Designing a minibinder for a Saprospirales T9SS type A sorting domain-containing protein

The binder covers a patch of strands and loops on its target, a T9SS type A sorting domain-containing protein from Saprospirales. This surface mixes aromatic and aliphatic side chains with polar groups, acidic residues and accessible backbone.

Target sequence: MMKKLALLFTALLGSAFAFGQDEILINPDTAYAEADATAAEIEAVSSIYNASGYELDVYWQRDTTVLPPGWSVDFCEKNGCFPASAQDTIFTISQKENAPLSAVFRPNGIPGTGWMRVRLYSGSSGLHFEKKAVFIATATGETATGEEEIATGIALFPNPADRELTVVAADANFKGSWTVANAAGQTVLTQPNAPAIGQLDVSTLSAGFYILHVRTKDGRLVAAKKFSVQ

Starting binder, 79 residues: MEVTHVEEPVSPELLEAVREAFREFRRRLAAGRVKSAYDVKVGDKEYRIIFNEAGDAFVFVIEGGKPKYIATIQMRPND

In silico complex, binder last:
């Protein structure tokens, strides 16, 4: 009785897992690195895993890049690192291959936070997929910028969120608070000591739409960002 | 073909290797068997040539086993 029930339960779990399993895995889908602004390079590291039974051609495209002025960023895949003038190419990953992905940021002595999102997708044949990889770098040091530049540089990942929301302020020295309101305007989460980059646990929130409010320590609203939980 | 960006000089021999790789890239693309990266030896040096579908060739020199970007070349359909 127990073995038959366990086998049935395992079979059902296997089937449900197969319906929800991604064939292409980016790990992590948001990569972060930090160094002093005088560092020559800051490399944020991820990987792409082909869990399918097929060799796949991966097309990539830089879809969004936000950098402090004077920074640059290269995107790196298994074949090499590409400067900003290279907005797209193709690489091939074998079945069950785990290949490197990374971004190399050059802050040139300028403190701040930059990020790049890369779209990785299938060509016209074979297995269809589309994934995004986000690379974030913080260069630490004294900034010459005023408080008002903080207001323009808040980004959220992932959106939709599942369990955890990464909140990134472009100002590496940002300190303040996060509050989350539901669609009815009710506050459902508060983080009173929010860092420049950190994670907010959203695993207790129902699926739906929310607004993240980001404030300075003195209570000034910096940003209101929409996101969803699935 | 037109060299649109250069960080290190590209020899005539390397340009010809890019042209040969591009012909193979087009042949495979037309056959639905994409191969975007081509390793070639020109003189004492190894190079990697990577194409996108738009016909850009990104050229790397392999130094100590590591690719270093050196140039972008815009390919033409008849190259």
């Amino acid at each position: 009785m127990m073995k038959k029930l366990a086998l049935l339960f395992t079979a059902l779990l296997g089937s449900a897992f197969a319906f929800g399993q991604d064939e292409i895995l980016i790990n992590p889908d948001t990569a972060y690195a930090e160094a002093d602004a005088t560092a020559a390079e800051i490399e944020a590291v991820s990987s792409i895993y082909n869990a399918s039974g097929y060799e796949l051609d991966v097309y990539w495209q830089r879809d969004t890049t936000v950098l402090p002025p004077g920074w640059s960023v290269d995107f790196c895949e298994k074949n090499g690192c590409f400067p900003a003038s290279a907005q797209d190419t193709i690489f091939t990953i074998s079945q069950k291959e785990n290949a490197p992905l990374s971004a190399v940021f050059r802050p040139n002595g300028i403190p701040g936070t930059g990020w790049m999102r890369v779209r990785l997708y299938s060509g016209s044949s074979g297995l269809h997929f589309e994934k995004k990889a986000v690379f974030i770098a913080t260069a630490t040091g004294e900034t010459a910028t005023g408080e008002e530049e903080i207001a323009t540089g808040i980004a959220l990942f992932p959106n939709p969120a599942d369990r955890e929301l990464t909140v990134v302020a472009a100002d590496a020295n940002f300190k303040g608070s996060w509050t989350v309101a539901n669609a009815a305007g009710q506050t459902v989460l508060t983080q009173p000591n929010a860092p420049a980059i950190g994670q907010l646990d959203v695993s207790t929130l129902s699926a739906g739409f929310y607004i993240l409010h980001v404030r300075t320590k003195d209570g000034r609203l910096v940003a209101a960002k929409k996101f969803s939980v699935q | 073909m037109e060299v649109t960006h250069v960080e290190e000089p590209v020899s005539p021999e390397l340009l010809e290797a890019v042209r040969e790789a591009f012909r193979e890239f087009r042949r495979r693309l037309a056959a639905g068997r994409v191969k975007s990266a081509y390793d070639v030896k020109v003189g004492d040096k190894e190079y990697r040539i990577i194409f996108n579908e738009a016909g850009d060739a990104f050229v790397f020199v392999i130094e100590g086993g590591k690719p270093k970007y050196i140039a972008t070349i815009q390919m033409r359909p008849n190259d």

Every structure and every effect on binding here comes from computation, not measurement. Each variant is compared with the parent sequence, the best design up to that point. Residues belong to the binder unless marked as the target's.

1. Is E7K/P67R a gain, a loss or neutral for binding? Prediction: a large loss. In the parent sequence, loop residue E7 has no lasting contact with the target, while P67 in strand 5 rests against target G80. The variant cannot be placed reliably on the target, so there are no new contacts to explain the loss. Neither change is kept.

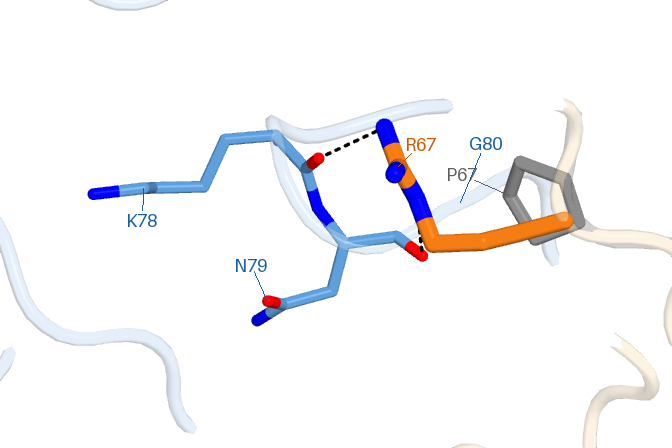
P67R beside target K78, N79 and G80, with the old side chain gray, the new one orange and target residues blue. The close-ups each come from a single predicted structure, whose polar contacts are dashed; a bond that most other predictions lack is treated as absent in the text.

2. How does P67R alone bind compared with the parent sequence? Prediction: far more weakly. Arginine leaves target G80 for target N79 and hydrogen-bonds to its backbone, while R48 loses its own bond there. A new bond from the F51 backbone to target T89 does not compensate. Compact proline probably fits this spot better, and its replacement could account for variant 1.

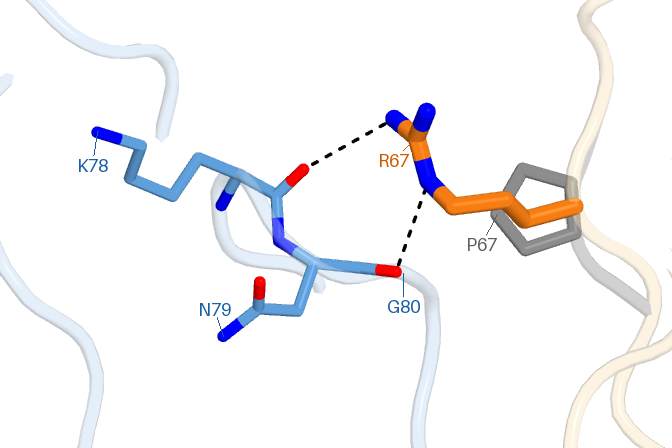
P67R with target K78, N79 and G80.

3. Is E20K bad news for binding? Prediction: no, it is neutral news. Position 20 in helix 1 makes no stable contact with the target as glutamate or lysine, which probably explains why the charge reversal matters so little. The parent sequence stays.

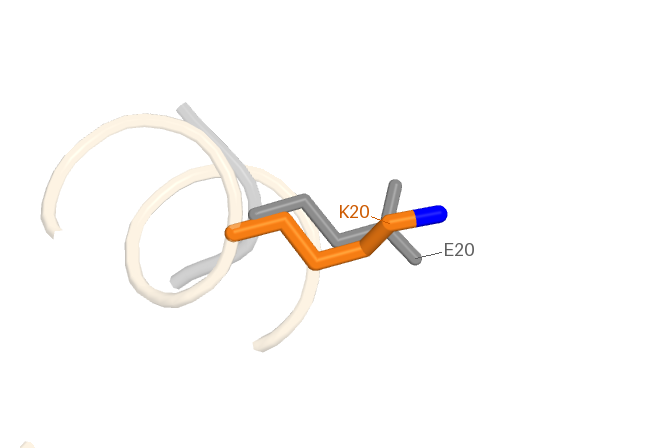
E20K, with no target residue near enough to draw.

4. Can I50F/F60Y be regarded as beneficial for engaging the target? Prediction: no, it is highly detrimental. I50 in strand 3 normally touches target N79, F82 and T89, and F60 in strand 4 covers target G80, C81 and F82. No dependable bound arrangement emerges for the variant. An added ring and hydroxyl may crowd the area around target F82, but their effects cannot be separated.

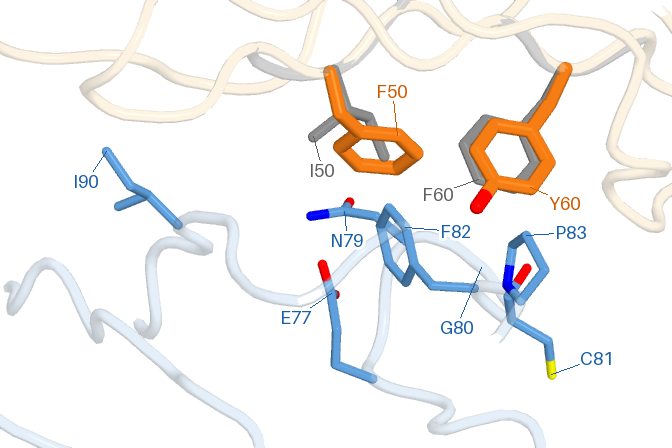
I50F/F60Y laid onto the parent sequence's pose, with target E77, N79, G80, C81, F82, P83 and I90.

5. Is the binder improved by F60I? Prediction: it appears not; binding worsens sharply. With the ring that lies over target G80, C81 and F82 removed, the binder has no convincing placement. Isoleucine is also hydrophobic, so phenylalanine's flat shape and reach seem to be what matter.

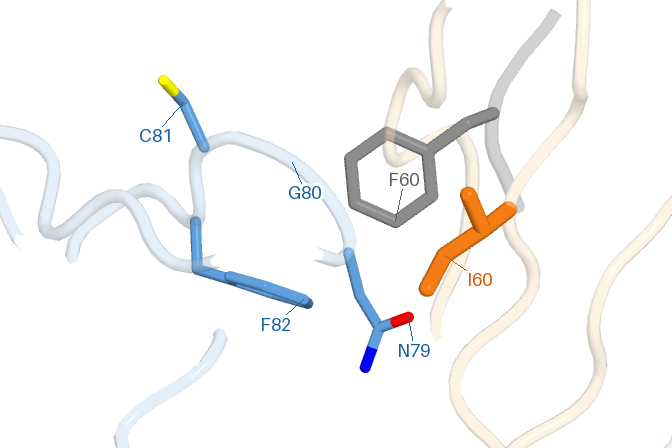
F60I near target N79, G80, C81 and F82.

6. Does S36N count as a gain, a loss or neutral? Prediction: a gain in binding. This loop serine touches target I90 and hydrogen-bonds to its backbone. Asparagine does the same and adds a bond to target T89, plausibly because its amide reaches farther. The F51 backbone also bonds to target T89, although R48 no longer nestles against target N79. S36N joins the parent sequence.

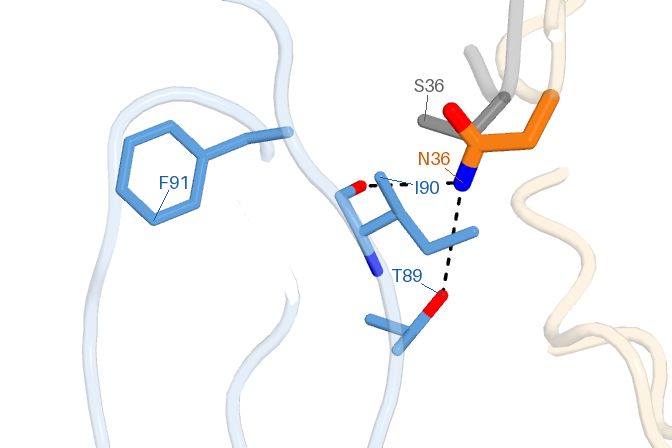
S36N with target T89, I90 and F91.

7. How does H5N compare with the parent sequence? Prediction: it binds about equally well. H5 in strand 1 only grazes target S85, whereas asparagine sits against it and forms a hydrogen bond. R48 also regains its packing with target N79. These extra contacts bring no clear advantage, and H5 stays.

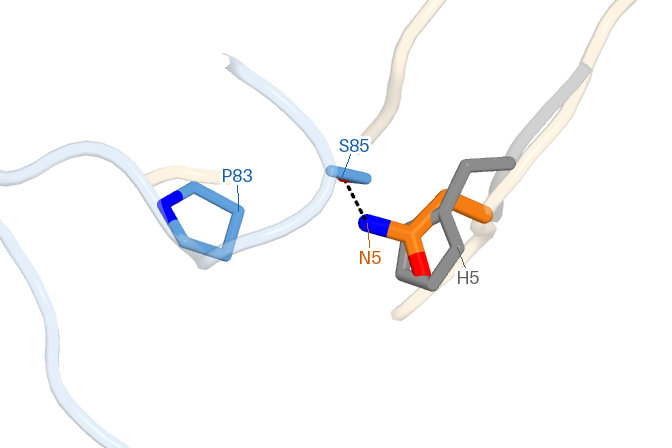
H5N beside target P83 and S85.

8. Does R48K/I50L spell trouble for binding? Prediction: yes, binding suffers badly. Both positions lie in strand 3, where R48 bonds to the backbone of target N79 and I50 meets target N79, F82 and T89. The variant yields no trustworthy complex. Charge and hydrophobicity are preserved, suggesting that exact side-chain shape matters at one or both positions.

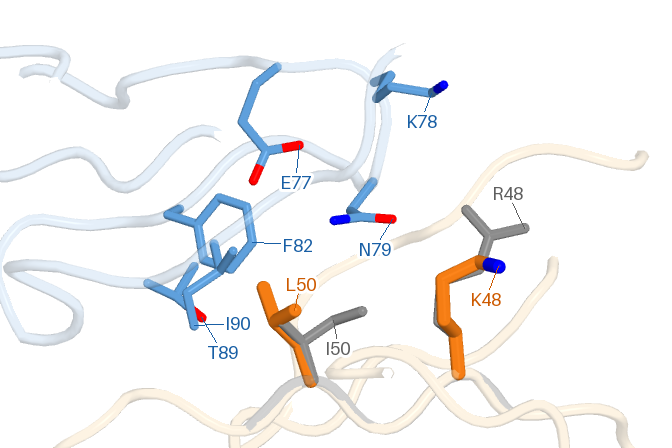
R48K/I50L laid onto the parent sequence's pose, with target E77, K78, N79, F82, T89 and I90.

9. Is I50V/E53L beneficial for engaging the target? Prediction: yes, it is beneficial. The smaller valine still reaches target N79, F82 and T89. At loop position 53, leucine gives up glutamate's hydrogen bond to target Y59 but lies against both that ring and target I90. R48 again packs against target N79. Better nonpolar coverage may explain the gain, though neither change is tested alone. Both are carried forward.

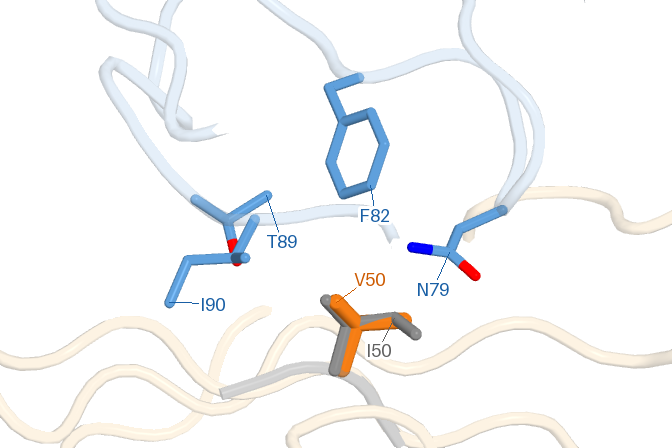
I50V among target N79, F82, T89 and I90.

10. Does F60Y/Y69L improve the binder? Prediction: apparently not; binding is much worse. Y60 hydrogen-bonds to the backbone of target C81 and still touches target G80, but loses the packing against target C81 and F82. In strand 5, L69 meets target P83 as tyrosine does. H5, V50 and N52 lose packing with target S85, T89 and D88, respectively. The new hydroxyl may shift the ring, though Y69L could contribute.

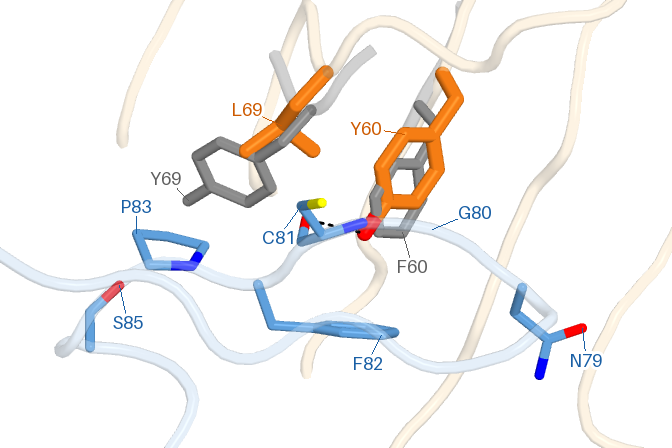
F60Y/Y69L with target N79, G80, C81, F82, P83 and S85.

11. Is F51Y a gain, a loss or neutral for binding? Prediction: neutral. This strand 3 residue bonds to target T89 through its backbone before and after the change, so a side-chain hydroxyl presumably has little to offer. F51 is retained.

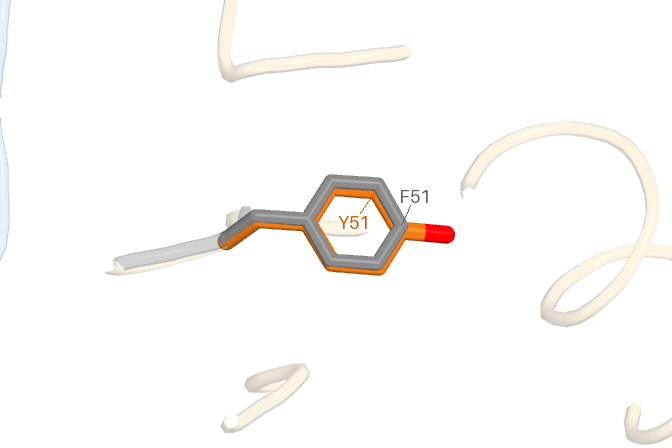
F51Y, with no target residue close enough to show.

12. How does R48N/N52A bind relative to the parent sequence? Prediction: much more weakly. The shorter N48 loses the bond to the backbone of target N79 and only brushes that residue. Farther along strand 3, alanine still touches target T89 but cannot reproduce N52's hydrogen bonds to the side chain and backbone of target D88. V50 also parts from target T89. Losing either polar anchor could be responsible.

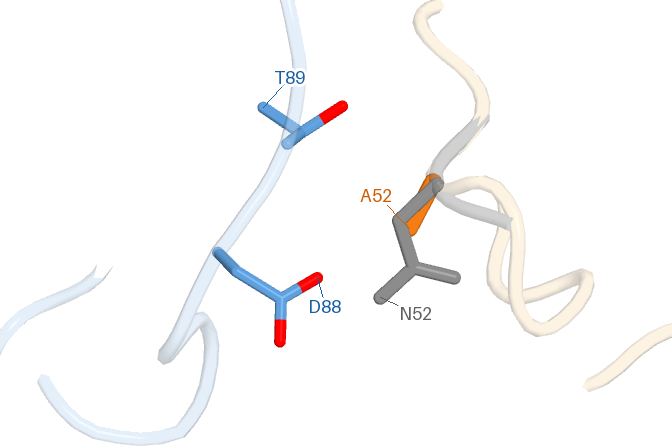
N52A beside target D88 and T89.

13. Is F51I/F60W bad news for binding? Prediction: yes, binding falls steeply. I51 preserves the backbone bond to target T89. W60 still touches target G80 and F82 but trades packing against target C81 for a bond to its backbone. H5, N52 and P67 lose packing with target S85, D88 and G80, respectively. The bulkier ring seems the likelier cause, although it is not isolated here.

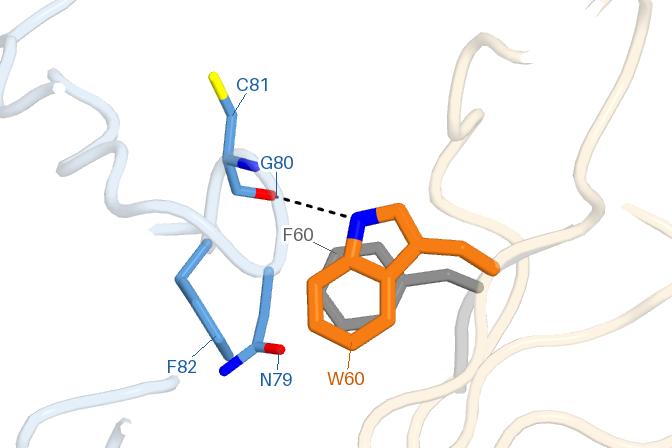
F60W with target N79, G80, C81 and F82.

14. Can V50A/N52D be considered beneficial for binding? Prediction: no, it is strongly detrimental. Alanine reaches target F82 but no longer target N79 or T89. Aspartate replaces N52's hydrogen bonds to target D88 with a negative charge beside that acidic residue. H5 also loses target S85, and F58 loses target T89. Repulsion and thinner packing may both contribute.

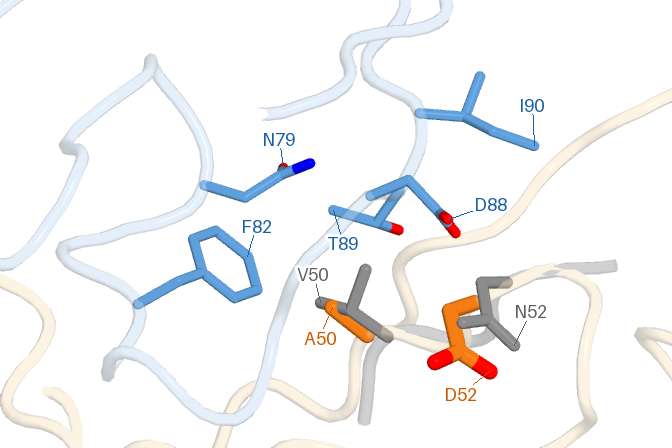
V50A/N52D among target N79, F82, D88, T89 and I90.

15. Is the binder improved by N36Q/F58H? Prediction: it appears not; binding worsens. Q36 holds on to target I90 but exchanges the bond to target T89 for one to target T92, also touching target F91. In strand 4, H58 keeps phenylalanine's contacts with target F82, A86 and T89 and bonds to the backbone of target D88, where N52 loses its bond. Y69 gains a bond to target S85, but V50 leaves target F82 and acidic D56 approaches target D88. These disruptions may outweigh the new bonds.

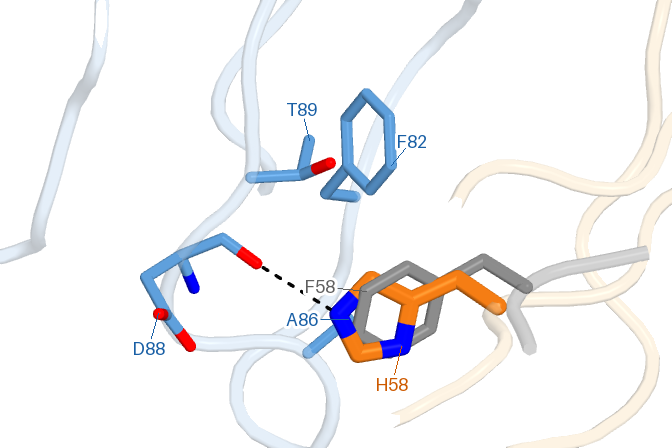
F58H with target F82, A86, D88 and T89.

16. Does P12E/F58W count as a gain, a loss or neutral? Prediction: neutral for binding. Position 12 in helix 1 has no persistent target contact in either form. W58 keeps target F82 and A86 and exchanges target T89 for target P83. H5 loses target S85, and N52 loses its bond to the backbone of target D88. The larger ring seems tolerated despite this, but neither change is kept.

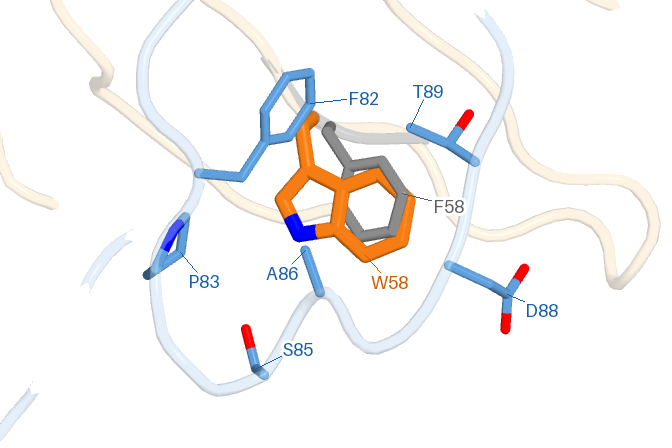
F58W near target F82, P83, S85, A86, D88 and T89.

17. How does R48F bind compared with the parent sequence? Prediction: far more weakly. Phenylalanine touches target N79, but its ring cannot hydrogen-bond to that residue's backbone as arginine does. P67 also separates from target G80. This single change suggests that position 48 needs a long hydrogen-bond donor as well as bulk.

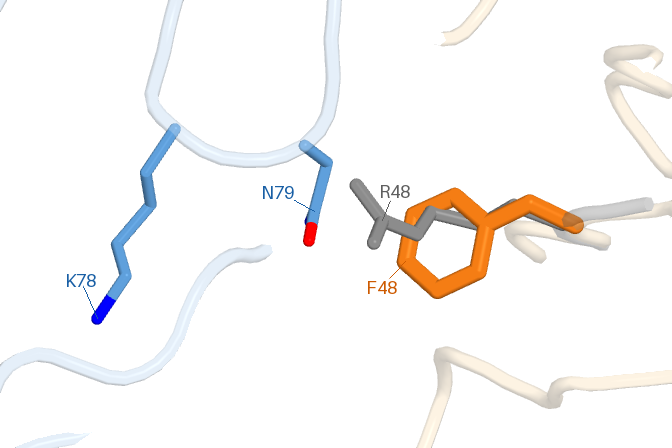
R48F beside target K78 and N79.

18. Does N36D/F58W spell trouble for binding? Prediction: yes, binding suffers greatly. D36 abandons target T89 and I90 for a salt bridge with target K78, hydrogen bonds to target N79 and T92, and packing against target F91 and T92. W58 adds target P83 to the existing ring contacts. Meanwhile H5 loses target S85, V34 loses target I90, and the F51 backbone loses target T89. Since F58W is tolerated in variant 16, N36D is the likelier cause, perhaps drawing its loop out of position.

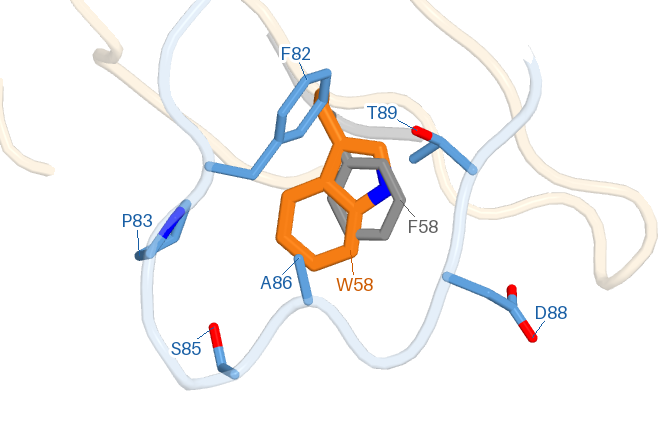
F58W with target F82, P83, S85, A86, D88 and T89.

The best design is variant 9, which carries S36N/I50V/E53L. It has a confidently modelled interface and is predicted to bind far better than the starting binder.

Final sequence: MEVTHVEEPVSPELLEAVREAFREFRRRLAAGRVKNAYDVKVGDKEYRIVFNLAGDAFVFVIEGGKPKYIATIQMRPND

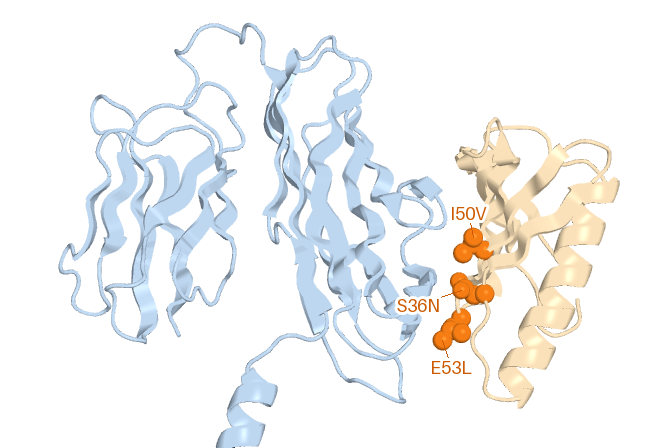
The final complex, with the target pale blue, the binder pale orange and the S36N/I50V/E53L side chains as orange spheres.

The predictions favor a close nonpolar fit around target F82: phenylalanine at position 60, a beta-branched residue such as valine at 50, and phenylalanine or tryptophan at 58. Nearby, they favor keeping P67 against target G80. Leucine at 53, favored together with V50, covers target Y59 and I90. The preferred polar anchors are N36 for target T89 and I90, R48 for the backbone of target N79, and N52 for target D88, although position 52 is only ever changed alongside another.

The predictions argue against replacing F60 or R48, putting arginine at 67, or placing an acid at 36 or near target D88. They show little to gain at positions 5, 12, 20 and 51 from the residues tried. A new hydrogen bond or salt bridge is not expected to help when it displaces the established anchors and packing.